The chemical problem at this site was how to engage a largely helical surface that mixes long, positively charged arginines with an aspartate and patches of small alanine, serine and glycine residues. The target was a helicase-associated domain-containing protein from Sinomonas atrocyanea, and the binder was an antibody Fv. All structures here, and every gain, loss or tie in binding, were computed rather than measured.

Target sequence: MNRDLHTRFGRDITGLPALRQQGEQEFAARANELSAFMRERDRAPEAAAAHDAAEARLGSWLDGQRAADRRGRLSPHRADALQGVLGRGWSSAR

Starting design: VH: EVQLVESGGGLVQPGGSLRLSCAASGFTFSSYEMNWVRQAPGKGLEWVSYISASGDNTYYADSVKGRFTISRDNAKNSLYLQMNSLRAEDTAVYYCARVGEEGGPNIYFDHWGQGTLVTVSS VL: DIQLTQSPSSLSASVGDRVTITCQASQDINNYLNWYQQKPGKAPKLLIYDASTLHTGVPSRFSGSGSGTDFTFTISSLQPEDIATYYCQQGGYGESSTFGGGTKVEIK

Predicted complex (target, then binder):
């Protein structure tokens, strides 16, 4: 199953496959967690947070999204969501 | 059913050039990101290059940057690797690899060709 | 650039043994860690992606676990057909991908 094709032109758009629905629910959960972090800390989480495993995990998740966006593989829906949380230039490295 | 067939490998002198091809079938090629991965004889796997589904985004390992160019022709279901200024350390089996369709940022290679051997030797 | 340190570099075990291979990343890579099997003379084959998700058709004796920096690949009961070299690979961080050095698994 092709992710880009089924996401953009999906045959079962009203009944998305269960695996893809789980993936979208997981993205939404991480995006909400990111939004909460941003509200409390007024900065993005860092993968290198040595004393906070939860922050390090959220930071490494976000770095993955940034890299995916720079590669052109992040769906427009996910890119728009993260831009809404982080602002323009959100996928620039560092 | 998914098939990836590499071709264009051979013996070449240092400083020479070679162009590898990968013919894809059994899936919608234009919807998949593609990679080249190489393996020197008796050694481990080394990622070489990435290209996005549209062909607009490319990345290279530092060891090949400036010498190799990845490209694709989605109308011909074909992936290419132009290799210039070849060196002895470029000797390897070169695989084309398809990125899996799982969502999210993780790049994993769910299908591989059988590879084509490039030998760079005087 | 992310370094992956795979251990051990080789091992010998008997049929039926539990085999464990580790992969350590130089920094947190979330669950963006994949495992491949390569039999002699063949192309690599994906076994596990996202650290713990079995690829379609992969036998359940193979498993993966871990997140962040420390990852483990396990064969619960080694079979003769599992003679191969196993590689970890990170695929979600930065502009590059990295493979571990490989673990050659042999039958005693």
């Amino acid at each position: 199953m092709n992710r880009d094709l089924h996401t953009r032109f999906g045959r079962d758009i009203t009944g998305l496959p269960a695996l893809r629905q789980q993936g979208e629910q997981e993205f939404a959960a991480r995006a909400n967690e990111l939004s909460a972090f941003m509200r409390e800390r007024d900065r993005a989480p860092e993968a290198a947070a040595a004393h906070d495993a939860a922050e390090a995990r959220l930071g490494s998740w976000l770095d993955g999204q940034r890299a995916a966006d720079r590669r052109g593989r992040l769906s427009p829906h996910r890119a728009d969501a993260l831009q809404g949380v982080l602002g323009r230039g959100w996928s620039s490295a560092r | 059913e998914v098939q990836l067939v590499e071709s264009g490998g051979g013996l070449v002198q240092p400083g020479g050039s070679l162009r590898l091809s990968c013919a894809a079938s059994g899936f919608t090629f234009s919807s998949y990101e593609m990679n080249w991965v190489r393996q020197a004889p008796g050694k481990g796997l080394e990622w070489v290059s990435y290209i996005s589904a549209s062909g607009d985004n490319t990345y290279y390992a530092d060891s090949v940057k400036g010498r190799f160019t990845i490209s694709r022709d989605n109308a011909k279901n074909s992936l290419y690797l132009q290799m210039n200024s070849l060196r002895a350390e470029d000797t390897a089996v070169y695989y084309c690899a398809r990125v899996g369709e799982e969502g999210g940022p993780n790049i994993y290679f769910d299908h591989w060709g059988q590879g084509t051997l490039v030998t760079v030797s005087s | 650039d992310i370094q992956l340190t795979q251990s051990p570099s080789s091992l010998s075990a008997s049929v039926g043994d539990r085999v464990t291979i580790t992969c350590q990343a130089s920094q947190d890579i979330n669950n963006y860690l994949n495992w491949y099997q390569q039999k002699p003379g063949k192309a690599p084959k994906l076994l596990i992606y996202d650290a713990s998700t079995l690829h379609t058709g992969v036998p359940s004796r193979f498993s993966g676990s871990g997140s962040g920096t420390d990852f483990t690949f396990t064969i619960s009961s080694l079979q003769p057909e599992d003679i191969a070299t196993y590689y970890c690979q990170q695929g979600g961080y930065g502009e590059s991908s990295t493979f571990g050095g490989g673990t050659k698994v042999e039958i005693k």

Binder residues are marked VH or VL and numbered sequentially along each chain, without an antibody numbering scheme; unmarked residues belong to the target. At the start, CDR-L1 lay along the helix from A56 to G64, CDR-L3 met D63, R70 and R71, and VH gathered mainly around R71 and R73.

The first step was VH Y50E + VH G103D + VL Y93N. VH Y50 had rested on R71, VH G103 had no stable contact, and VL Y93 had packed against and hydrogen-bonded to D63. With these replacements, the binder was predicted to bind about as before, and they were not kept. VH E50 and VH D103 formed salt bridges with R71 and R8, but VL N93 let go of D63 and VL D28 lost its bridge to R57. Gains and losses may have cancelled.

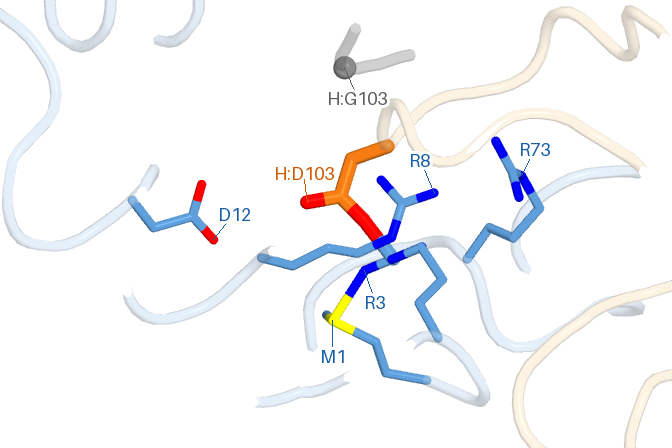
VH G103D is shown near M1, R3, R8, D12 and R73, with the old side chain gray, the new one orange and target residues blue. Throughout, dashed lines are the polar contacts of just the one model drawn; the text goes by what most predictions agree on, which may be fewer bonds.

Next came VH E33D + VH S54N. VH E33, in CDR-H1, had packed on R73 and paired with its charge, while VH S54 had no consistent partner. This variant showed improved predicted binding and became the running best. VH D33 kept the salt bridge, VH N54 remained unengaged, and VH N57 gained a hydrogen bond to the R70 backbone. The shorter acid may have let VH settle more favorably, though neither replacement was tested alone.

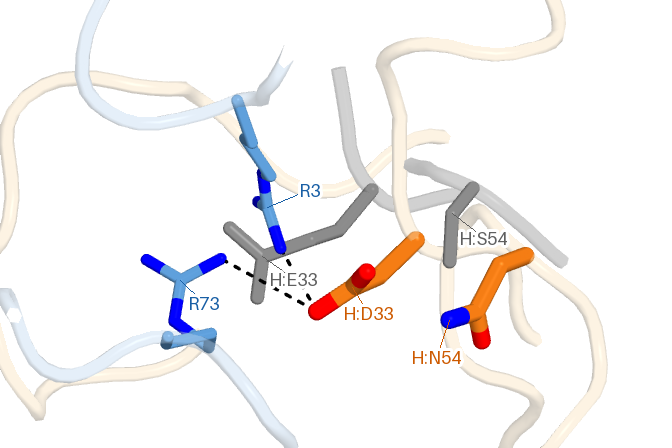
VH E33D + VH S54N is shown with R3 and R73.

The third step was VH E102S + VL Y32D. VH E102 had only grazed R11, and VL Y32 had lain against G64. Under this pair, computed affinity fell sharply, and the variant was dropped. No reliable pose emerged. Glycine leaves the helix backbone exposed for a flat ring to cover, so trading tyrosine for a small acid was a plausible cause, but the VH replacement could have contributed.

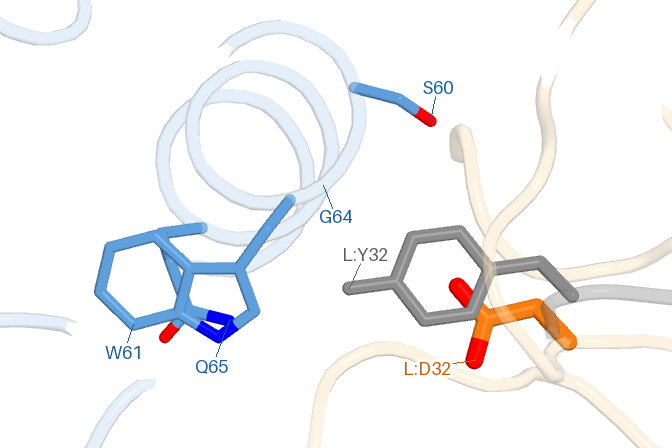
VL Y32D is shown with S60, W61, G64 and Q65.

VH E101K + VL G94P followed. VH E101 had brushed R11, and the backbone of VL G94 had hydrogen-bonded to R71. Predicted binding, given this pair, stayed about level, so the running best stood. VH K101 merely skimmed R73, and VL P94 exchanged the hydrogen bond for packing on A67 and R71. R71 picked up bonds from VH D33 and the VH P105 backbone, while VH I107 left R73, suggesting a rearrangement without net benefit.

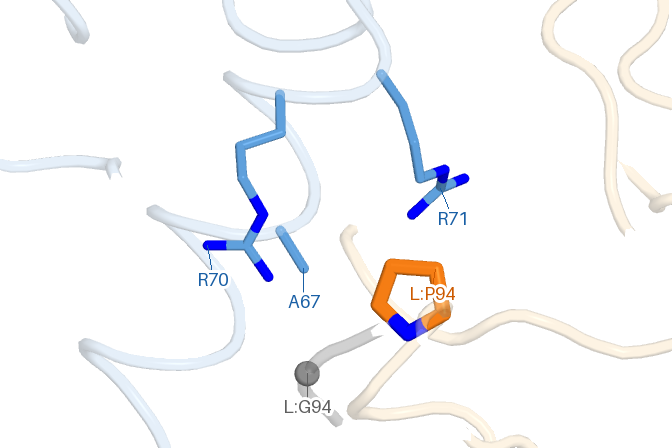
VL G94P is shown with A67, R70 and R71, the old binder laid onto the new pose.

The fifth step, VL D28E, lengthened an aspartate that had packed on A56 and S60 and hydrogen-bonded to S60. According to the prediction, this variant bound worse than the running best, and it was set aside. VL E28 added packing on R57 but now bonded to S60 through its backbone, and VL N30 lost its own backbone bond to S60. With charge unchanged, the extra length probably disturbed this close-fitting network.

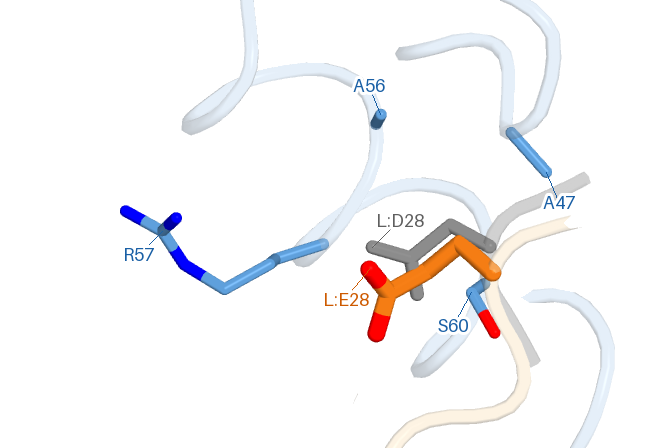
VL D28E is shown with A47, A56, R57 and S60.

Then came VH Y32F + VH N57E + VH G100N. VH Y32 had no lasting contact, VH N57 had hydrogen-bonded to the R70 backbone, and VH G100 had just reached R73. So modified, the binder was expected to bind less readily, and the set was discarded. The pose shifted: VH N100, VH E102 and VH G104 made backbone hydrogen bonds to R73, but VH E57 hardly met R70, and VL D28 left A56 and S60. The new VH contacts apparently did not repay those losses.

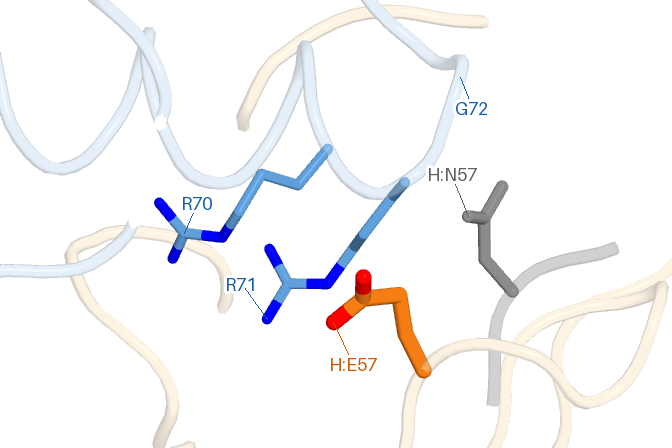
VH N57E is shown with R70, R71 and G72.

The seventh step was VH N106D + VL D28S + VL S96T. VH N106 and VL S96 had been at the fringes of R73 and R71, respectively, whereas VL D28 had sat against A56 and S60. The variant showed greatly reduced predicted binding and was not retained. Its placement was too uncertain to read contacts from. Losing the aspartate's fit at S60 may have mattered, although the other replacements could not be excluded.

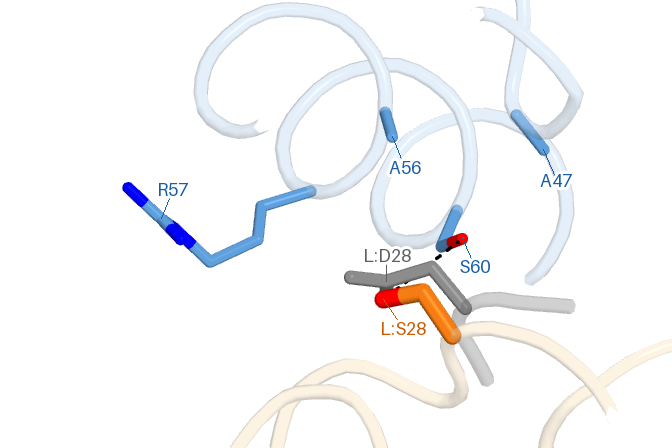
VL D28S is shown with A47, A56, R57 and S60.

VH E101D then shortened a CDR-H3 glutamate that had made only glancing contact with R11. Under this replacement, modelled affinity held roughly steady, leaving the running best in place. VH D101 found no regular partner, and giving up so marginal a contact presumably cost little.

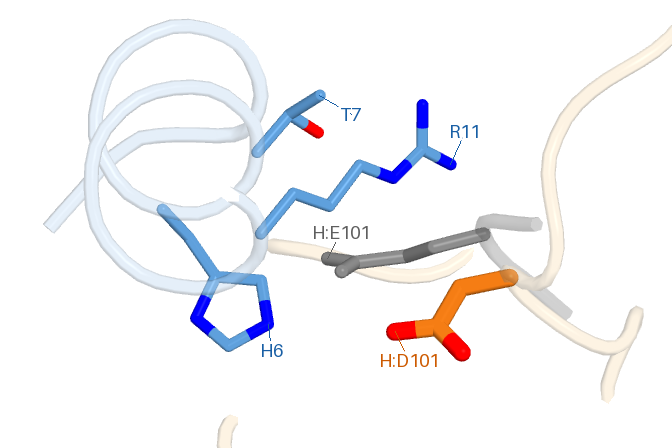
VH E101D is shown with H6, T7 and R11.

The ninth step was VL Y93R, in CDR-L3. In the running best, the tyrosine had packed on A47, S60 and D63 and hydrogen-bonded to the S60 backbone. Computed binding, given this replacement alone, rose greatly, and it was carried forward. VL R93 still packed on S60 and D63 and added a salt bridge to D63. VL Y32 gained a hydrogen bond to the W61 backbone, the VL E95 backbone bonded to R71, and VH Y59 packed on R71. Arginine probably suited the spot because it combined a long packing surface with a charge complementary to D63.

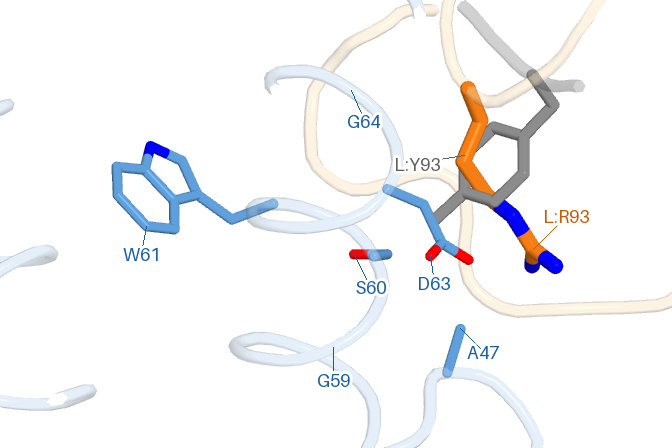
VL Y93R is shown with A47, G59, S60, W61, D63 and G64.

VL Y32Q came next, replacing the CDR-L1 ring that covered G64 and bonded to the W61 backbone. The prediction had this variant binding far worse than the running best, and it was rejected. VL Q32 scarcely reached G64, and both VL D28 and VL N30 lost hydrogen bonds to S60. New contacts elsewhere, including at R71, did not compensate. A flexible amide apparently could not replace the ring as a support for this loop.

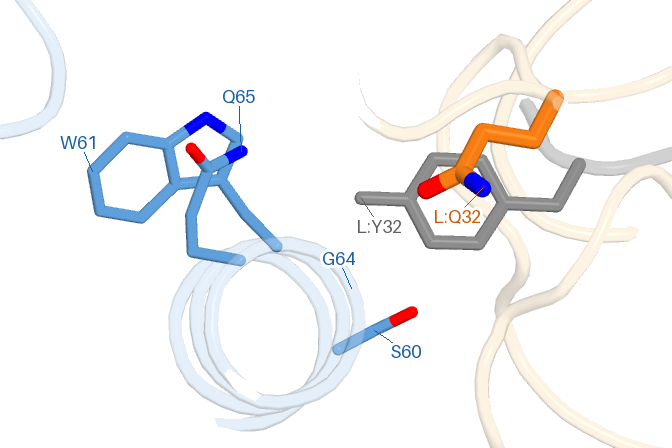
VL Y32Q is shown with S60, W61, G64 and Q65.

The eleventh step was VH N57K + VH E101D + VL G94S. VH N57 had bonded to the R70 backbone, and the VL G94 backbone to R71; VH E101 by now had a salt bridge to R3 and a backbone bond to R8. Carrying these replacements, the binder was predicted to bind more readily and became the running best. VH K57 packed on R71, VH D101 packed on R3, VL S94 kept the backbone bond, and VL E95 gained a salt bridge to R70. Other contacts disappeared, including VH Y59 on R71, so the source of the gain was unclear. VH E101D alone had been neutral, but in an earlier background.

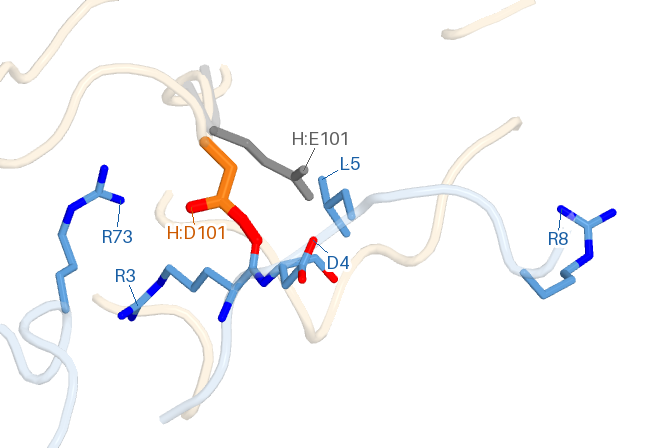
VH E101D is shown with R3, D4, L5, R8 and R73.

VH D101W + VH P105S then altered CDR-H3 residues that had packed on R3 and G64, respectively. This variant showed much weaker predicted binding and was abandoned. The modelling gave no dependable pose. Tryptophan may have been too bulky, or serine may have loosened a loop that proline had stiffened.

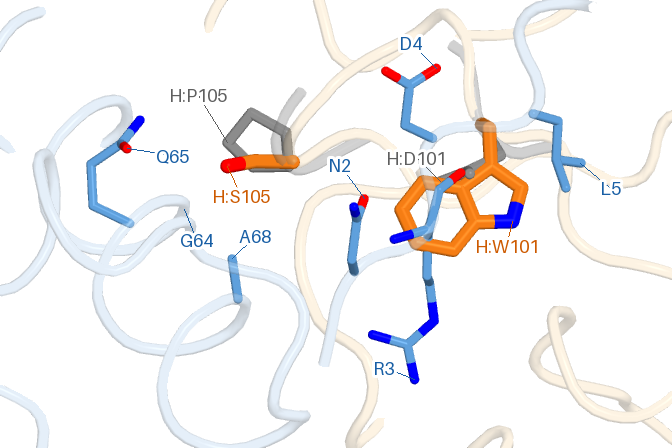
VH D101W + VH P105S is shown with N2, R3, D4, L5, G64, Q65 and A68, the variant laid onto the earlier design's pose.

The thirteenth step was VH V99R + VL N30H. VH V99 had lightly touched R73; VL N30 had packed on R57, S60 and W61 and hydrogen-bonded to S60 and the R57 backbone. Under this pair, expected affinity went down, and neither was kept. In a shifted pose, VH R99 put a positive charge beside R73, and VL H30 retained the packing without the hydrogen bonds. Repulsion, lost bonding or both could have been responsible.

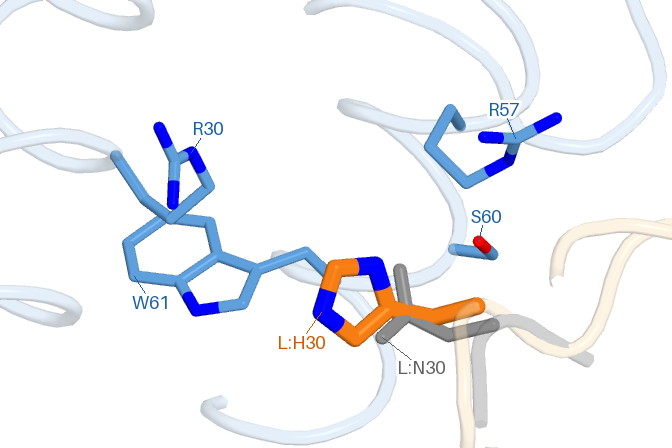
VL N30H is shown with target residues R30, R57, S60 and W61.

Next was VH D101V + VL R93W + VL S97N. VH D101 had leaned on R3, VL R93 had packed on S60 and paired with D63, and VL S97 had no settled contact. Predicted binding, given this set, dropped steeply, and the running best remained. VH V101 and VL N97 were unengaged, while VL W93 packed on D63 with no salt bridge. The bonds from VL Y32 to W61 and VL E95 to R71, which had arrived with the arginine, vanished too, making its removal the likeliest cause.

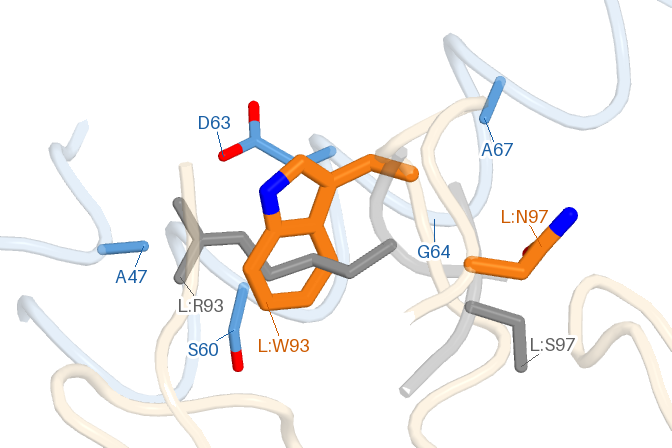
VL R93W + VL S97N is shown with A47, S60, D63, G64 and A67.

The fifteenth step was VL I29V + VL Y32N. VL I29 had been marginally in touch with S60, and VL Y32 had engaged W61 and G64. By the prediction, the variant bound much worse than the running best, and it was dropped. VL V29 stayed marginal, VL N32 made no stable contact, and VL N30 stopped packing on S60. As with the earlier aspartate and glutamine, the missing ring was a likely explanation.

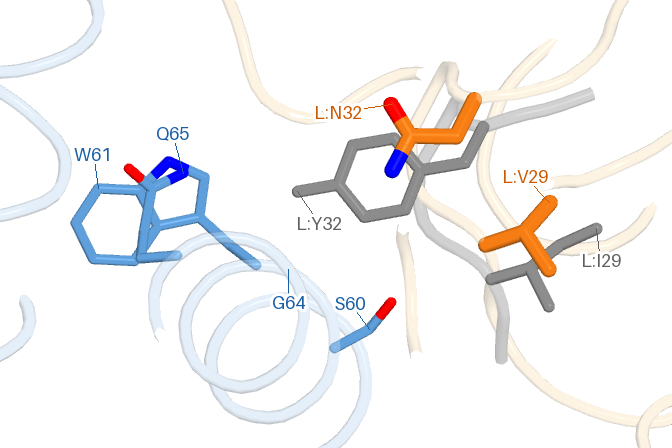
VL I29V + VL Y32N is shown with S60, W61, G64 and Q65.

VH D101W + VH I107S + VL E95Y followed. VH D101 had packed on R3 and VH I107 on R71 and R73, while VL E95 had formed a salt bridge with R70 and a backbone bond to R71. Thus changed, the binder was predicted to bind far less readily, and the set was not adopted. No trustworthy pose was found. Removing both a hydrophobic support and an acidic partner from the arginine cluster may have been too costly, though VH W101 had also appeared in an earlier steep loss.

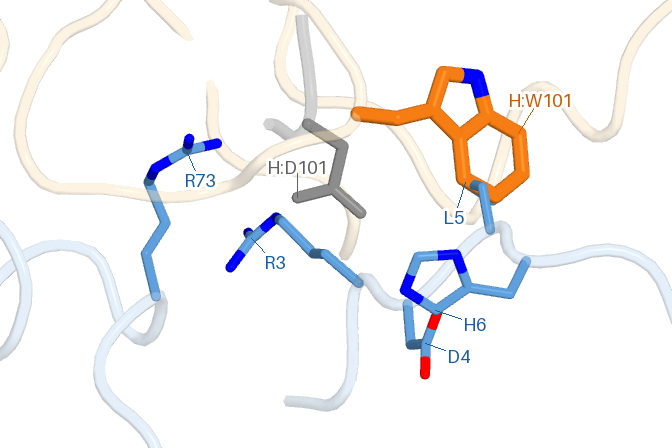
VH D101W is shown with R3, D4, L5, H6 and R73, the variant laid onto the earlier design's pose.

The best design overall came from the eleventh step and carried VH E33D + VH S54N + VH N57K + VH E101D + VL Y93R + VL G94S. It was predicted to bind far better than the start, with a confidently modelled interface.

Final design: VH: EVQLVESGGGLVQPGGSLRLSCAASGFTFSSYDMNWVRQAPGKGLEWVSYISANGDKTYYADSVKGRFTISRDNAKNSLYLQMNSLRAEDTAVYYCARVGDEGGPNIYFDHWGQGTLVTVSS VL: DIQLTQSPSSLSASVGDRVTITCQASQDINNYLNWYQQKPGKAPKLLIYDASTLHTGVPSRFSGSGSGTDFTFTISSLQPEDIATYYCQQGGRSESSTFGGGTKVEIK

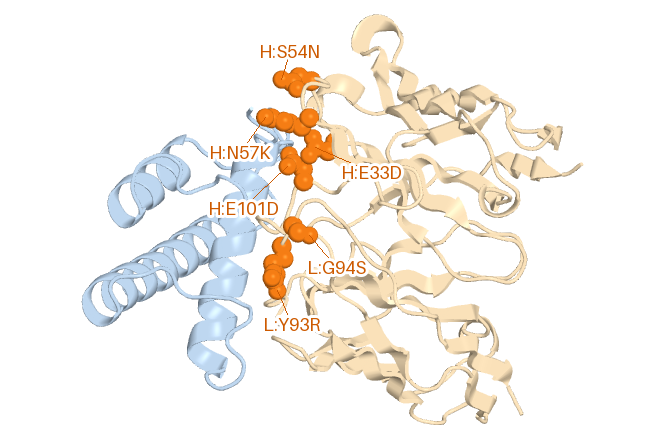
The whole final complex is shown with the target pale blue, the binder pale orange and the side chains that differ from the start as orange spheres.

The predictions favored a precise VL fit along the helix. Single replacements gave the firmest evidence: arginine at VL 93 to pair with D63, tyrosine at VL 32 to cover G64 and bond to W61, and the short aspartate at VL 28 beside R57 and S60. VL N30 completed that hydrogen-bond network. On less direct evidence, the target's arginines were suited by both charge pairing and packing, with VH D33 facing R3 and R73, VL E95 facing R70, VH Y50 and VH K57 on R71, and VH I107 across R71 and R73. The predictions argued against smaller polar residues at VL 32 and a longer acid at VL 28. More tentatively, they disfavored losing the charge at VL 93, tryptophan at VH 101 and arginine at VH 99, next to R73.